# Side-chain mutations in a minibinder designed against a Fur family regulator

The target was a Fur family transcriptional regulator from Hydrogenothermaceae, possibly a single domain of the full protein. The binding site lay on its N-terminal helices and an adjoining loop, and presented a mixture of charged, polar and nonpolar side chains.

Target sequence: MQRRNTNQRKIIYEIVKSTNIHPTADWIYEKARLYIPNISLGTVYRNLKILKEEGFITEINDGKQSRFDARTDRHYHFKCVKCESIYDIGLDMVHINMDLKKLSRKGFKVKDVNIDIEGVCPKCAKGEKLEKNS

Starting 73-residue minibinder: SLIEIASQLTSDQLERLRRIFEKHRPDDEAGQRRAAYEAQRLVRENPDNADVIAMFLVVYLQDPEARRRYEAQ

Here is the predicted structure of the unmutated complex.
Amino acid sequence: MQRRNTNQRKIIYEIVKSTNIHPTADWIYEKARLYIPNISLGTVYRNLKILKEEGFITEINDGKQSRFDARTDRHYHFKCVKCESIYDIGLDMVHINMDLKKLSRKGFKVKDVNIDIEGVCPKCAKGEKLEKNS
Amino acid sequence: SLIEIASQLTSDQLERLRRIFEKHRPDDEAGQRRAAYEAQRLVRENPDNADVIAMFLVVYLQDPEARRRYEAQ
Repeated sequence: MQRRNTNQRKIIYEIVKSTNIHPTADWIYEKARLYIPNISLGTVYRNLKILKEEGFITEINDGKQSRFDARTDRHYHFKCVKCESIYDIGLDMVHINMDLKKLSRKGFKVKDVNIDIEGVCPKCAKGEKLEKNS
Repeated sequence: SLIEIASQLTSDQLERLRRIFEKHRPDDEAGQRRAAYEAQRLVRENPDNADVIAMFLVVYLQDPEARRRYEAQ
């Protein structure tokens, strides 16, 4: 592995880690160009793939494009259907009851549970409230 | 850490970076962008450790906690 590629990957990781907006590859590329003027979009994609494979970042598909998250603790995402913003939701906010014994008795072997939350974010909900009241 | 990265930079490079950050406080995105843009000359002038300078820039500008620890030295 070339030394230059390792340093570029670290810089890309720091850019993803620096924000909670769940950035796209294009956003990451524009930021990376500030520090590495000759970096290509292809290099950004390759390093994002490696960072994901190594467990440093998570890829989120928002139905249109991939977004990236450097947060390593388990959490969930809320997608606003109005503005398409993605918010982090902590485990303490989600309480779902699953009867694992009943699933097991029916022959299901549960390996993981993934929760995707969609709705209207607080910012857009204020707009809906104002719209309905006017 | 910024201390570890800084140990790989020359005294001249660190002083020039310090002056850039004093001129362009990185308190918001606009200040961060201005500092990064002005620092591009330093990166170009120092090809042998450009990657180290770029790493210092991205951590200092994008990680407020790392910046605070570095400045507390």

All structures and binding outcomes described here were computed, and none was measured. Each mutant was made from and compared with the template, meaning the best design at that point. The starting design met the target through its third and fourth helices.

## 1. Glu29Leu

With leucine in place of Glu29 in binder helix 3, the mutant ranked lower than the template. The glutamate had formed a salt bridge with target Lys31, which an uncharged leucine cannot do. The mutant's binding geometry was uncertain, so loss of this charge pair was only a plausible cause.

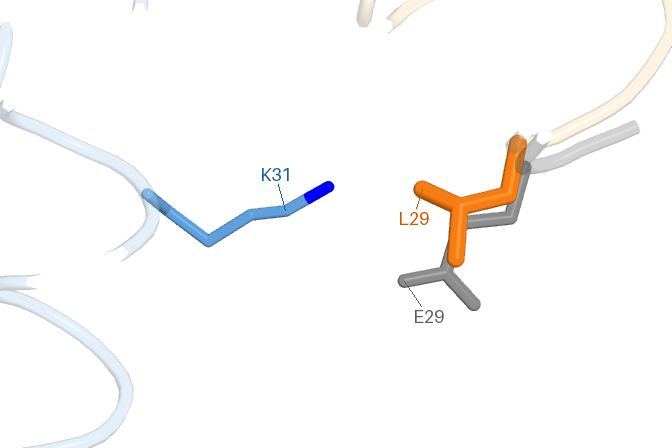
Glu29Leu beside target Lys31, with the old side chain in gray, the new one in orange and the target in blue. In every panel, a dashed line is a polar contact in that particular model; some don't hold up in repeat predictions, and the text doesn't count them.

## 2. Gln40Lys and Leu57Asn

Lysine in place of Gln40 (helix 3), together with asparagine in place of Leu57 (helix 4), ranked far lower. Gln40 had hydrogen-bonded to the backbone of target Leu34, and Leu57 had rested against target Tyr35. The mutant could not be placed reliably, and the two effects could not be separated.

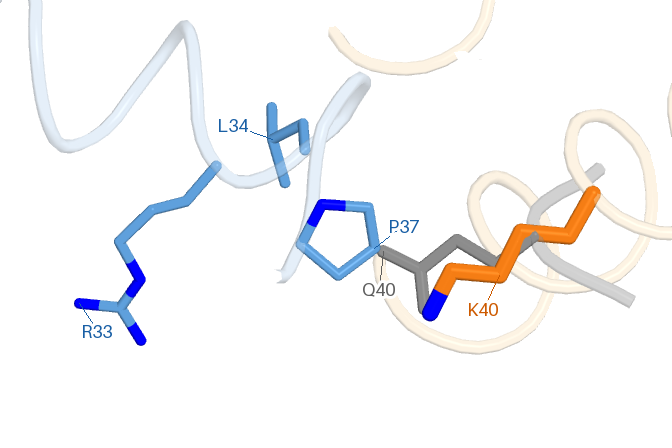
Gln40Lys overlaid on the template's pose, with target Arg33, Leu34 and Pro37.

## 3. Ala36Gly and Ala54Ile

A mutant with glycine in place of Ala36 (helix 3) and isoleucine in place of Ala54 (helix 4) underperformed in silico. Both alanines had touched target Tyr35. Glycine removes a methyl group and tends to loosen helices, whereas isoleucine adds bulk. Either could have mattered, and no dependable complex emerged to distinguish them.

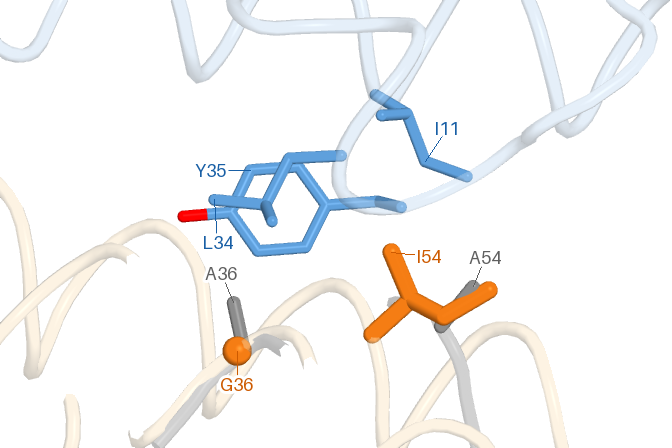
Ala36Gly and Ala54Ile with target Ile11, Leu34 and Tyr35.

## 4. Glu29Ile

Isoleucine in place of Glu29 ranked lower. Like leucine, it offered no charge to pair with target Lys31, and it left the binder's position in doubt. The two results suggested that hydrocarbon was a poor substitute for the acid here.

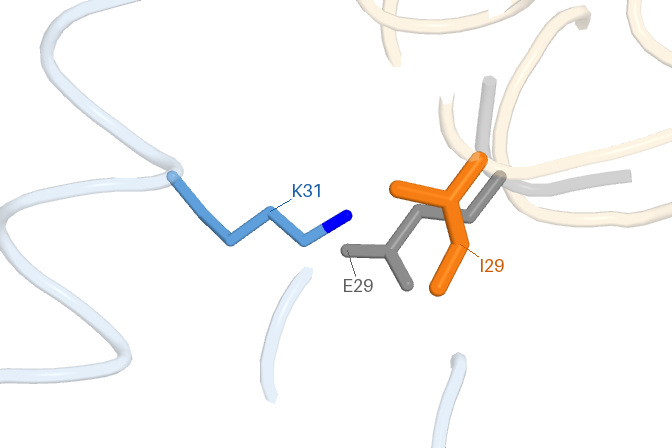
Glu29Ile beside target Lys31.

## 5. Gln40Glu

The mutant carrying glutamate in place of Gln40 underperformed in silico, with an unresolved binding mode. Glutamate resembles glutamine in shape but cannot donate a hydrogen bond. It may therefore have left an unpaired charge where the amide had engaged the backbone of target Leu34.

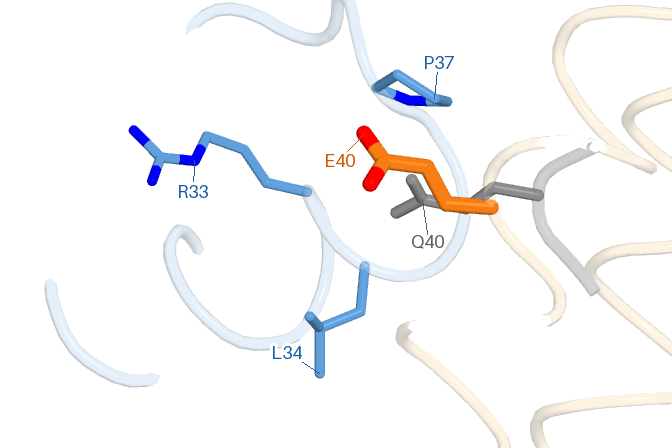
Gln40Glu with target Arg33, Leu34 and Pro37.

## 6. Ala36Thr

Threonine in place of Ala36 ranked far below the template, and no trustworthy arrangement was found. The alanine methyl had sat against target Tyr35, where a larger, β-branched side chain probably lacked room.

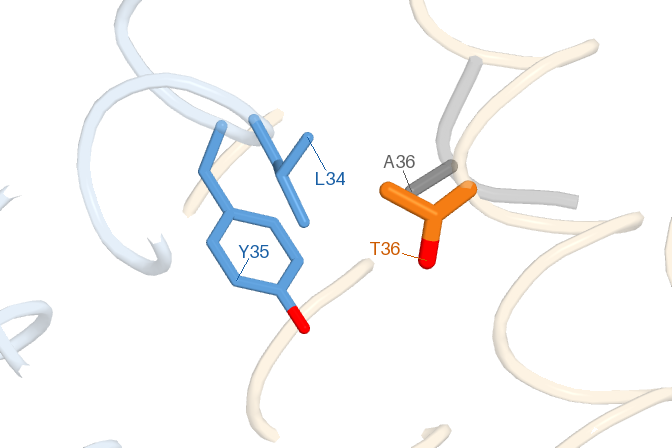
Ala36Thr with target Leu34 and Tyr35.

## 7. Leu57Thr

With threonine in place of Leu57, the mutant outperformed the template in silico. Threonine kept the contact with target Tyr35. Elsewhere, binder Gln40 gained a hydrogen bond to the backbone of target Arg33, and binder Arg44 came to lie against target Pro37. The shorter side chain may have let helix 3 settle closer to the target. This mutant became the template.

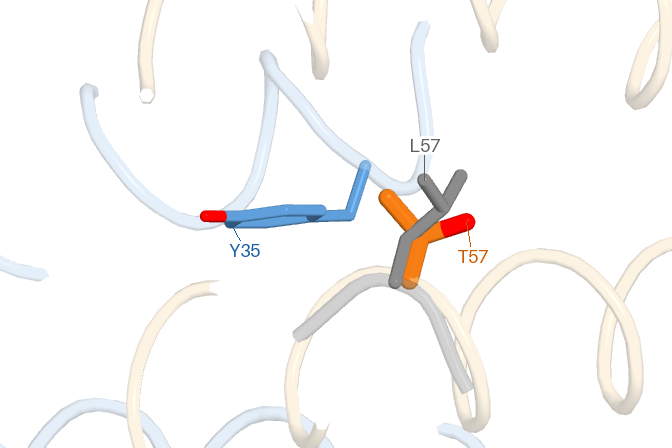
Leu57Thr beside target Tyr35.

## 8. Ala36Val

Valine in place of Ala36 ranked far lower and gave no reliable placement. Valine has roughly the shape of threonine without the hydroxyl, so their shared outcome pointed to bulk or branching beside target Tyr35 more than to polarity.

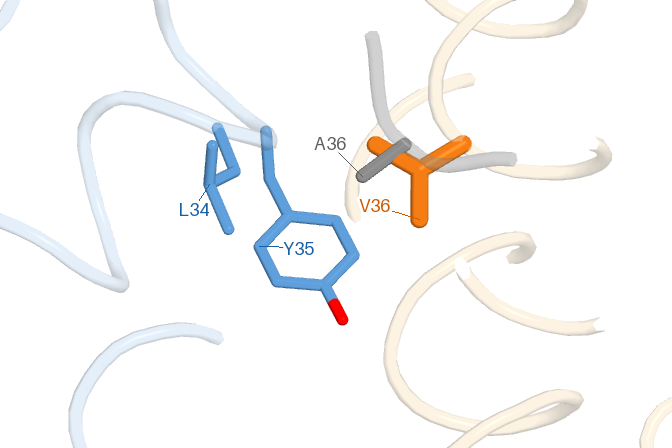
Ala36Val with target Leu34 and Tyr35.

## 9. Val43Ile

Placing isoleucine at Val43 in helix 3 lowered the ranking. Valine had only grazed target Tyr35 and Pro37, and isoleucine grazed Tyr35 alone. Both contacts that had arrived with Thr57 disappeared: binder Gln40 to target Arg33, and binder Arg44 to target Pro37. The extra carbon may have nudged the helix away.

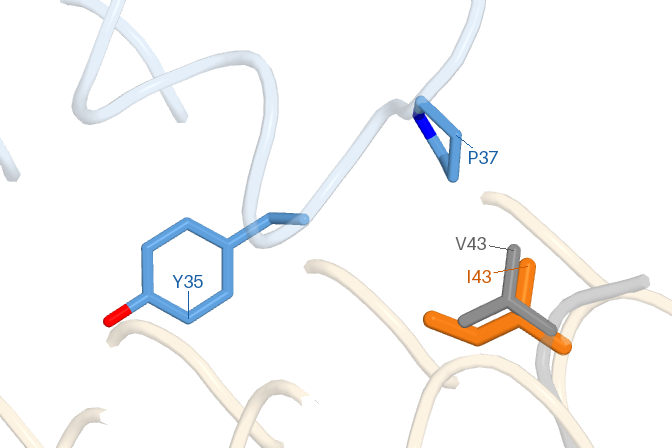
Val43Ile with target Tyr35 and Pro37.

## 10. Arg33Asn and Gln40Met

Asparagine in place of binder Arg33 (helix 3), combined with methionine in place of Gln40, underperformed by a wide margin in silico. In the template, this arginine lay against target Leu34, while Gln40 bonded to the backbone of target Arg33 and Leu34 and touched Leu34 and Pro37. Asparagine has less reach, and methionine cannot donate those bonds. The mutant's pose was uncertain, and neither mutation could be singled out.

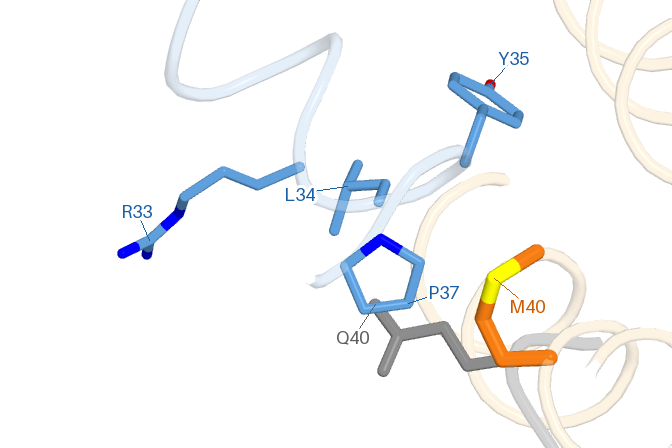
Gln40Met with target Arg33, Leu34, Tyr35 and Pro37.

## 11. Val58Arg

The mutant with arginine in place of Val58 in helix 4 ranked far lower. Valine had nestled among target Ile11, Glu14 and Tyr35. Although arginine might in principle pair with Glu14, no convincing complex was obtained. A long, charged side chain probably did not fit this largely nonpolar recess.

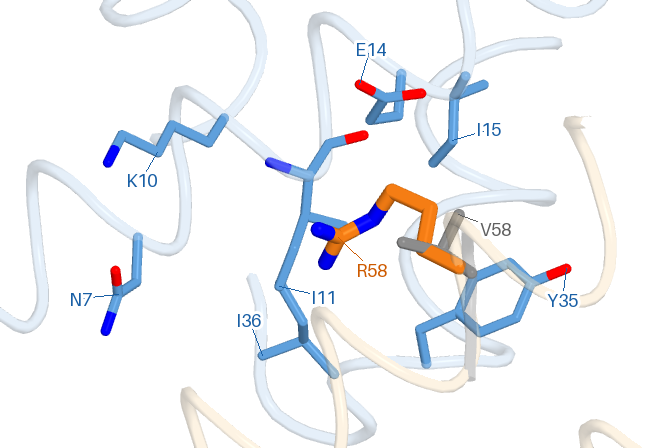
Val58Arg overlaid on the template's pose, with target residues including Ile11, Glu14 and Tyr35.

## 12. Glu29Leu with Thr57

Leucine in place of Glu29, now on the Thr57 template, again ranked lower. Here both glutamate and leucine made only marginal contact with target Lys31, so a broken salt bridge could not readily explain the result. Binder Arg33 lost its contact with target Leu34, suggesting an indirect effect along helix 3.

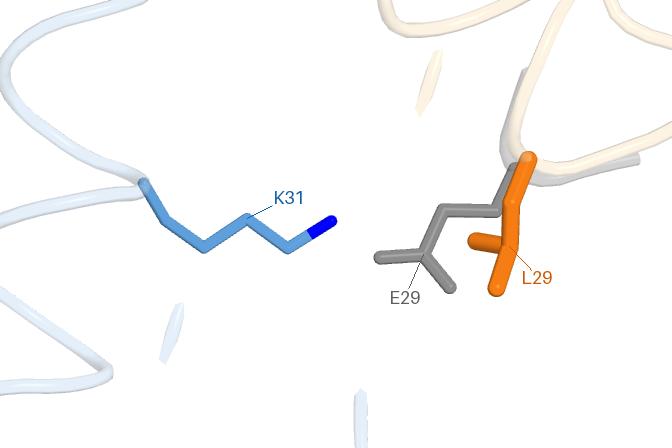
Glu29Leu and the neighboring target Lys31.

## 13. Gln62Arg

Arginine in place of Gln62 in helix 4 ranked higher. Glutamine had hydrogen-bonded to target Ser18 and Tyr35. Arginine kept the bond and close contact with Ser18, but lay against Tyr35 instead of bonding to it. Its long chain and flat, charged tip suit an aromatic neighbor, which may explain the gain. The mutation joined Thr57 in the template.

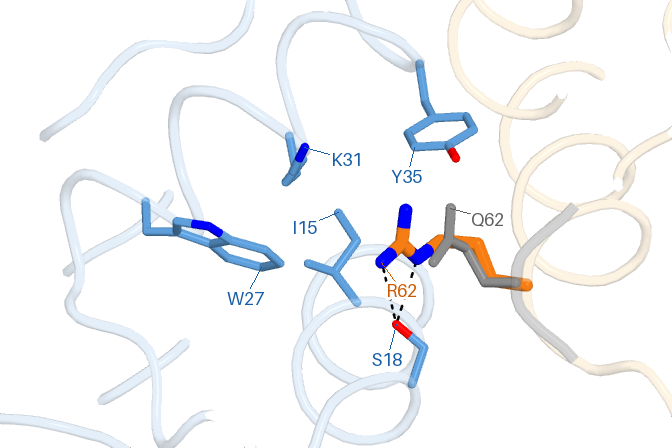
Gln62Arg with target Ile15, Ser18, Trp27, Lys31 and Tyr35.

## 14. Ala36Tyr and Met55Leu

With tyrosine in place of Ala36 and leucine in place of Met55 (helix 4), the mutant ranked far lower and lacked a well-defined binding mode. Ala36 had fitted against target Leu34 and Tyr35, and Met55 against target Lys10 and Ile11. Crowding by tyrosine would agree with the threonine and valine results, although a contribution from Met55Leu could not be excluded.

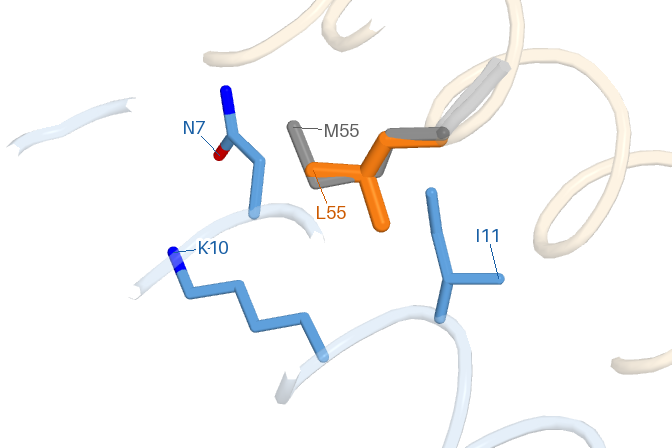
Met55Leu with target Asn7, Lys10 and Ile11.

## 15. Tyr37Leu and Gln40Leu

Leucines in place of both Tyr37 and Gln40 in helix 3 outperformed the template in silico. Tyr37 had made no persistent target contact, whereas Leu37 reached target Leu34. Leu40 gave up the glutamine's backbone hydrogen bonds and covered target Leu34, Tyr35 and Pro37, while binder Val43 closed onto Pro37. Burial of this nonpolar patch apparently outweighed the lost bonds, though neither leucine was tested alone. Both were carried forward.

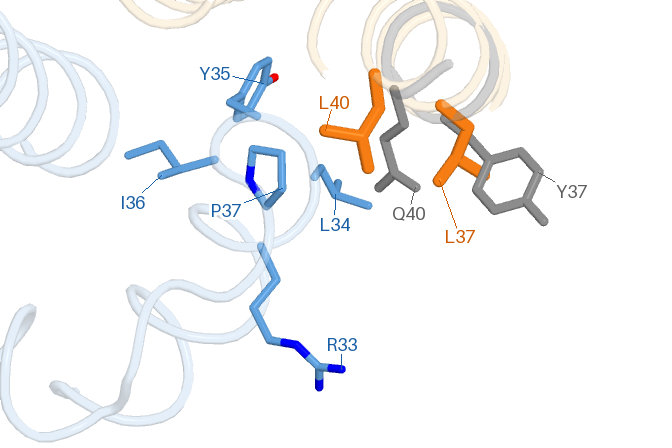
Tyr37Leu and Gln40Leu with target Arg33, Leu34, Tyr35, Ile36 and Pro37.

## 16. Leu40Arg and Tyr60Leu

Arginine in place of Leu40, with leucine in place of Tyr60 (helix 4), ranked far lower. Arg40 restored a hydrogen bond to the backbone of target Arg33 and still touched Leu34 and Pro37, but no longer met Tyr35. Neither residue at position 60 contacted the target consistently. A charge on the nonpolar patch may have been costly, or removing Tyr60 may have disturbed the binder's own fold.

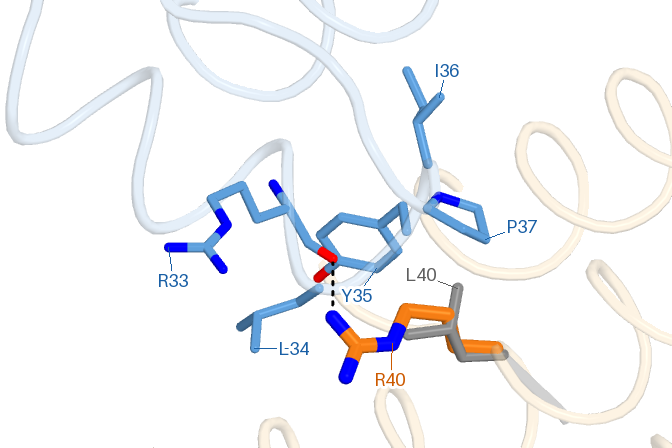
Leu40Arg with target Arg33, Leu34, Tyr35, Ile36 and Pro37.

## Final design

Mutant 15 was the best design, carrying Tyr37Leu, Gln40Leu, Leu57Thr and Gln62Arg. It ranked far higher than the starting design, and its interface was predicted with confidence.

Final sequence: SLIEIASQLTSDQLERLRRIFEKHRPDDEAGQRRAALEALRLVRENPDNADVIAMFTVVYLRDPEARRRYEAQ

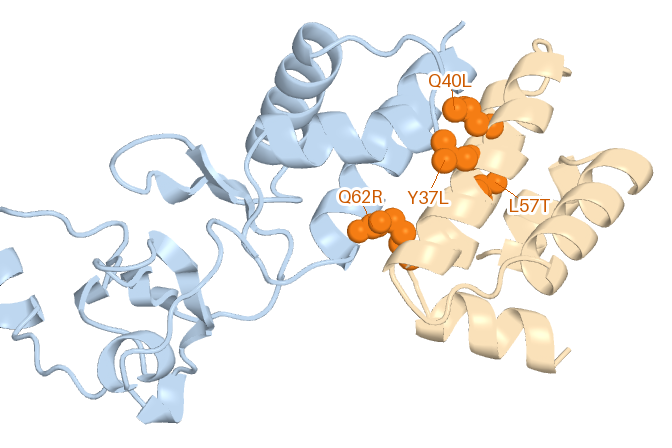
The final complex, with the target in pale blue, the binder in pale orange and side chains that differ from the start as orange spheres.

## What the predictions favored for this target

The modelled interface centered on target Tyr35, surrounded by binder Ala36, Leu40, Ala54, Thr57, Val58 and Arg62. The predictions favored compact residues here: alanine at 36, valine at 58, and threonine over leucine at 57. Arginine was preferred to glutamine at 62, where it spanned target Ser18 and Tyr35. The adjacent patch of target Leu34 and Pro37 favored nonpolar cover from the leucine pair at 37 and 40, supported by binder Arg33, Val43 and Arg44.

At the rim, glutamate was favored at binder position 29, paired with target Lys31. Binder Asp51 formed a salt bridge with target Arg3 and a hydrogen bond with Asn7, and binder Pro47 and Asp48 made backbone hydrogen bonds to target Arg4 and Arg3, respectively. Binder Met55 covered target Lys10 and Ile11, and binder Val59 met target Glu14. None of these five positions was varied alone, and the like-charge approach of binder Asp63 to target Glu14 also went untested.

The predictions argued against larger side chains at 36, isoleucine at 43, arginine at 58, and leucine or isoleucine at 29. Charge at 40 also appeared unfavorable, although only glutamate was tested in isolation.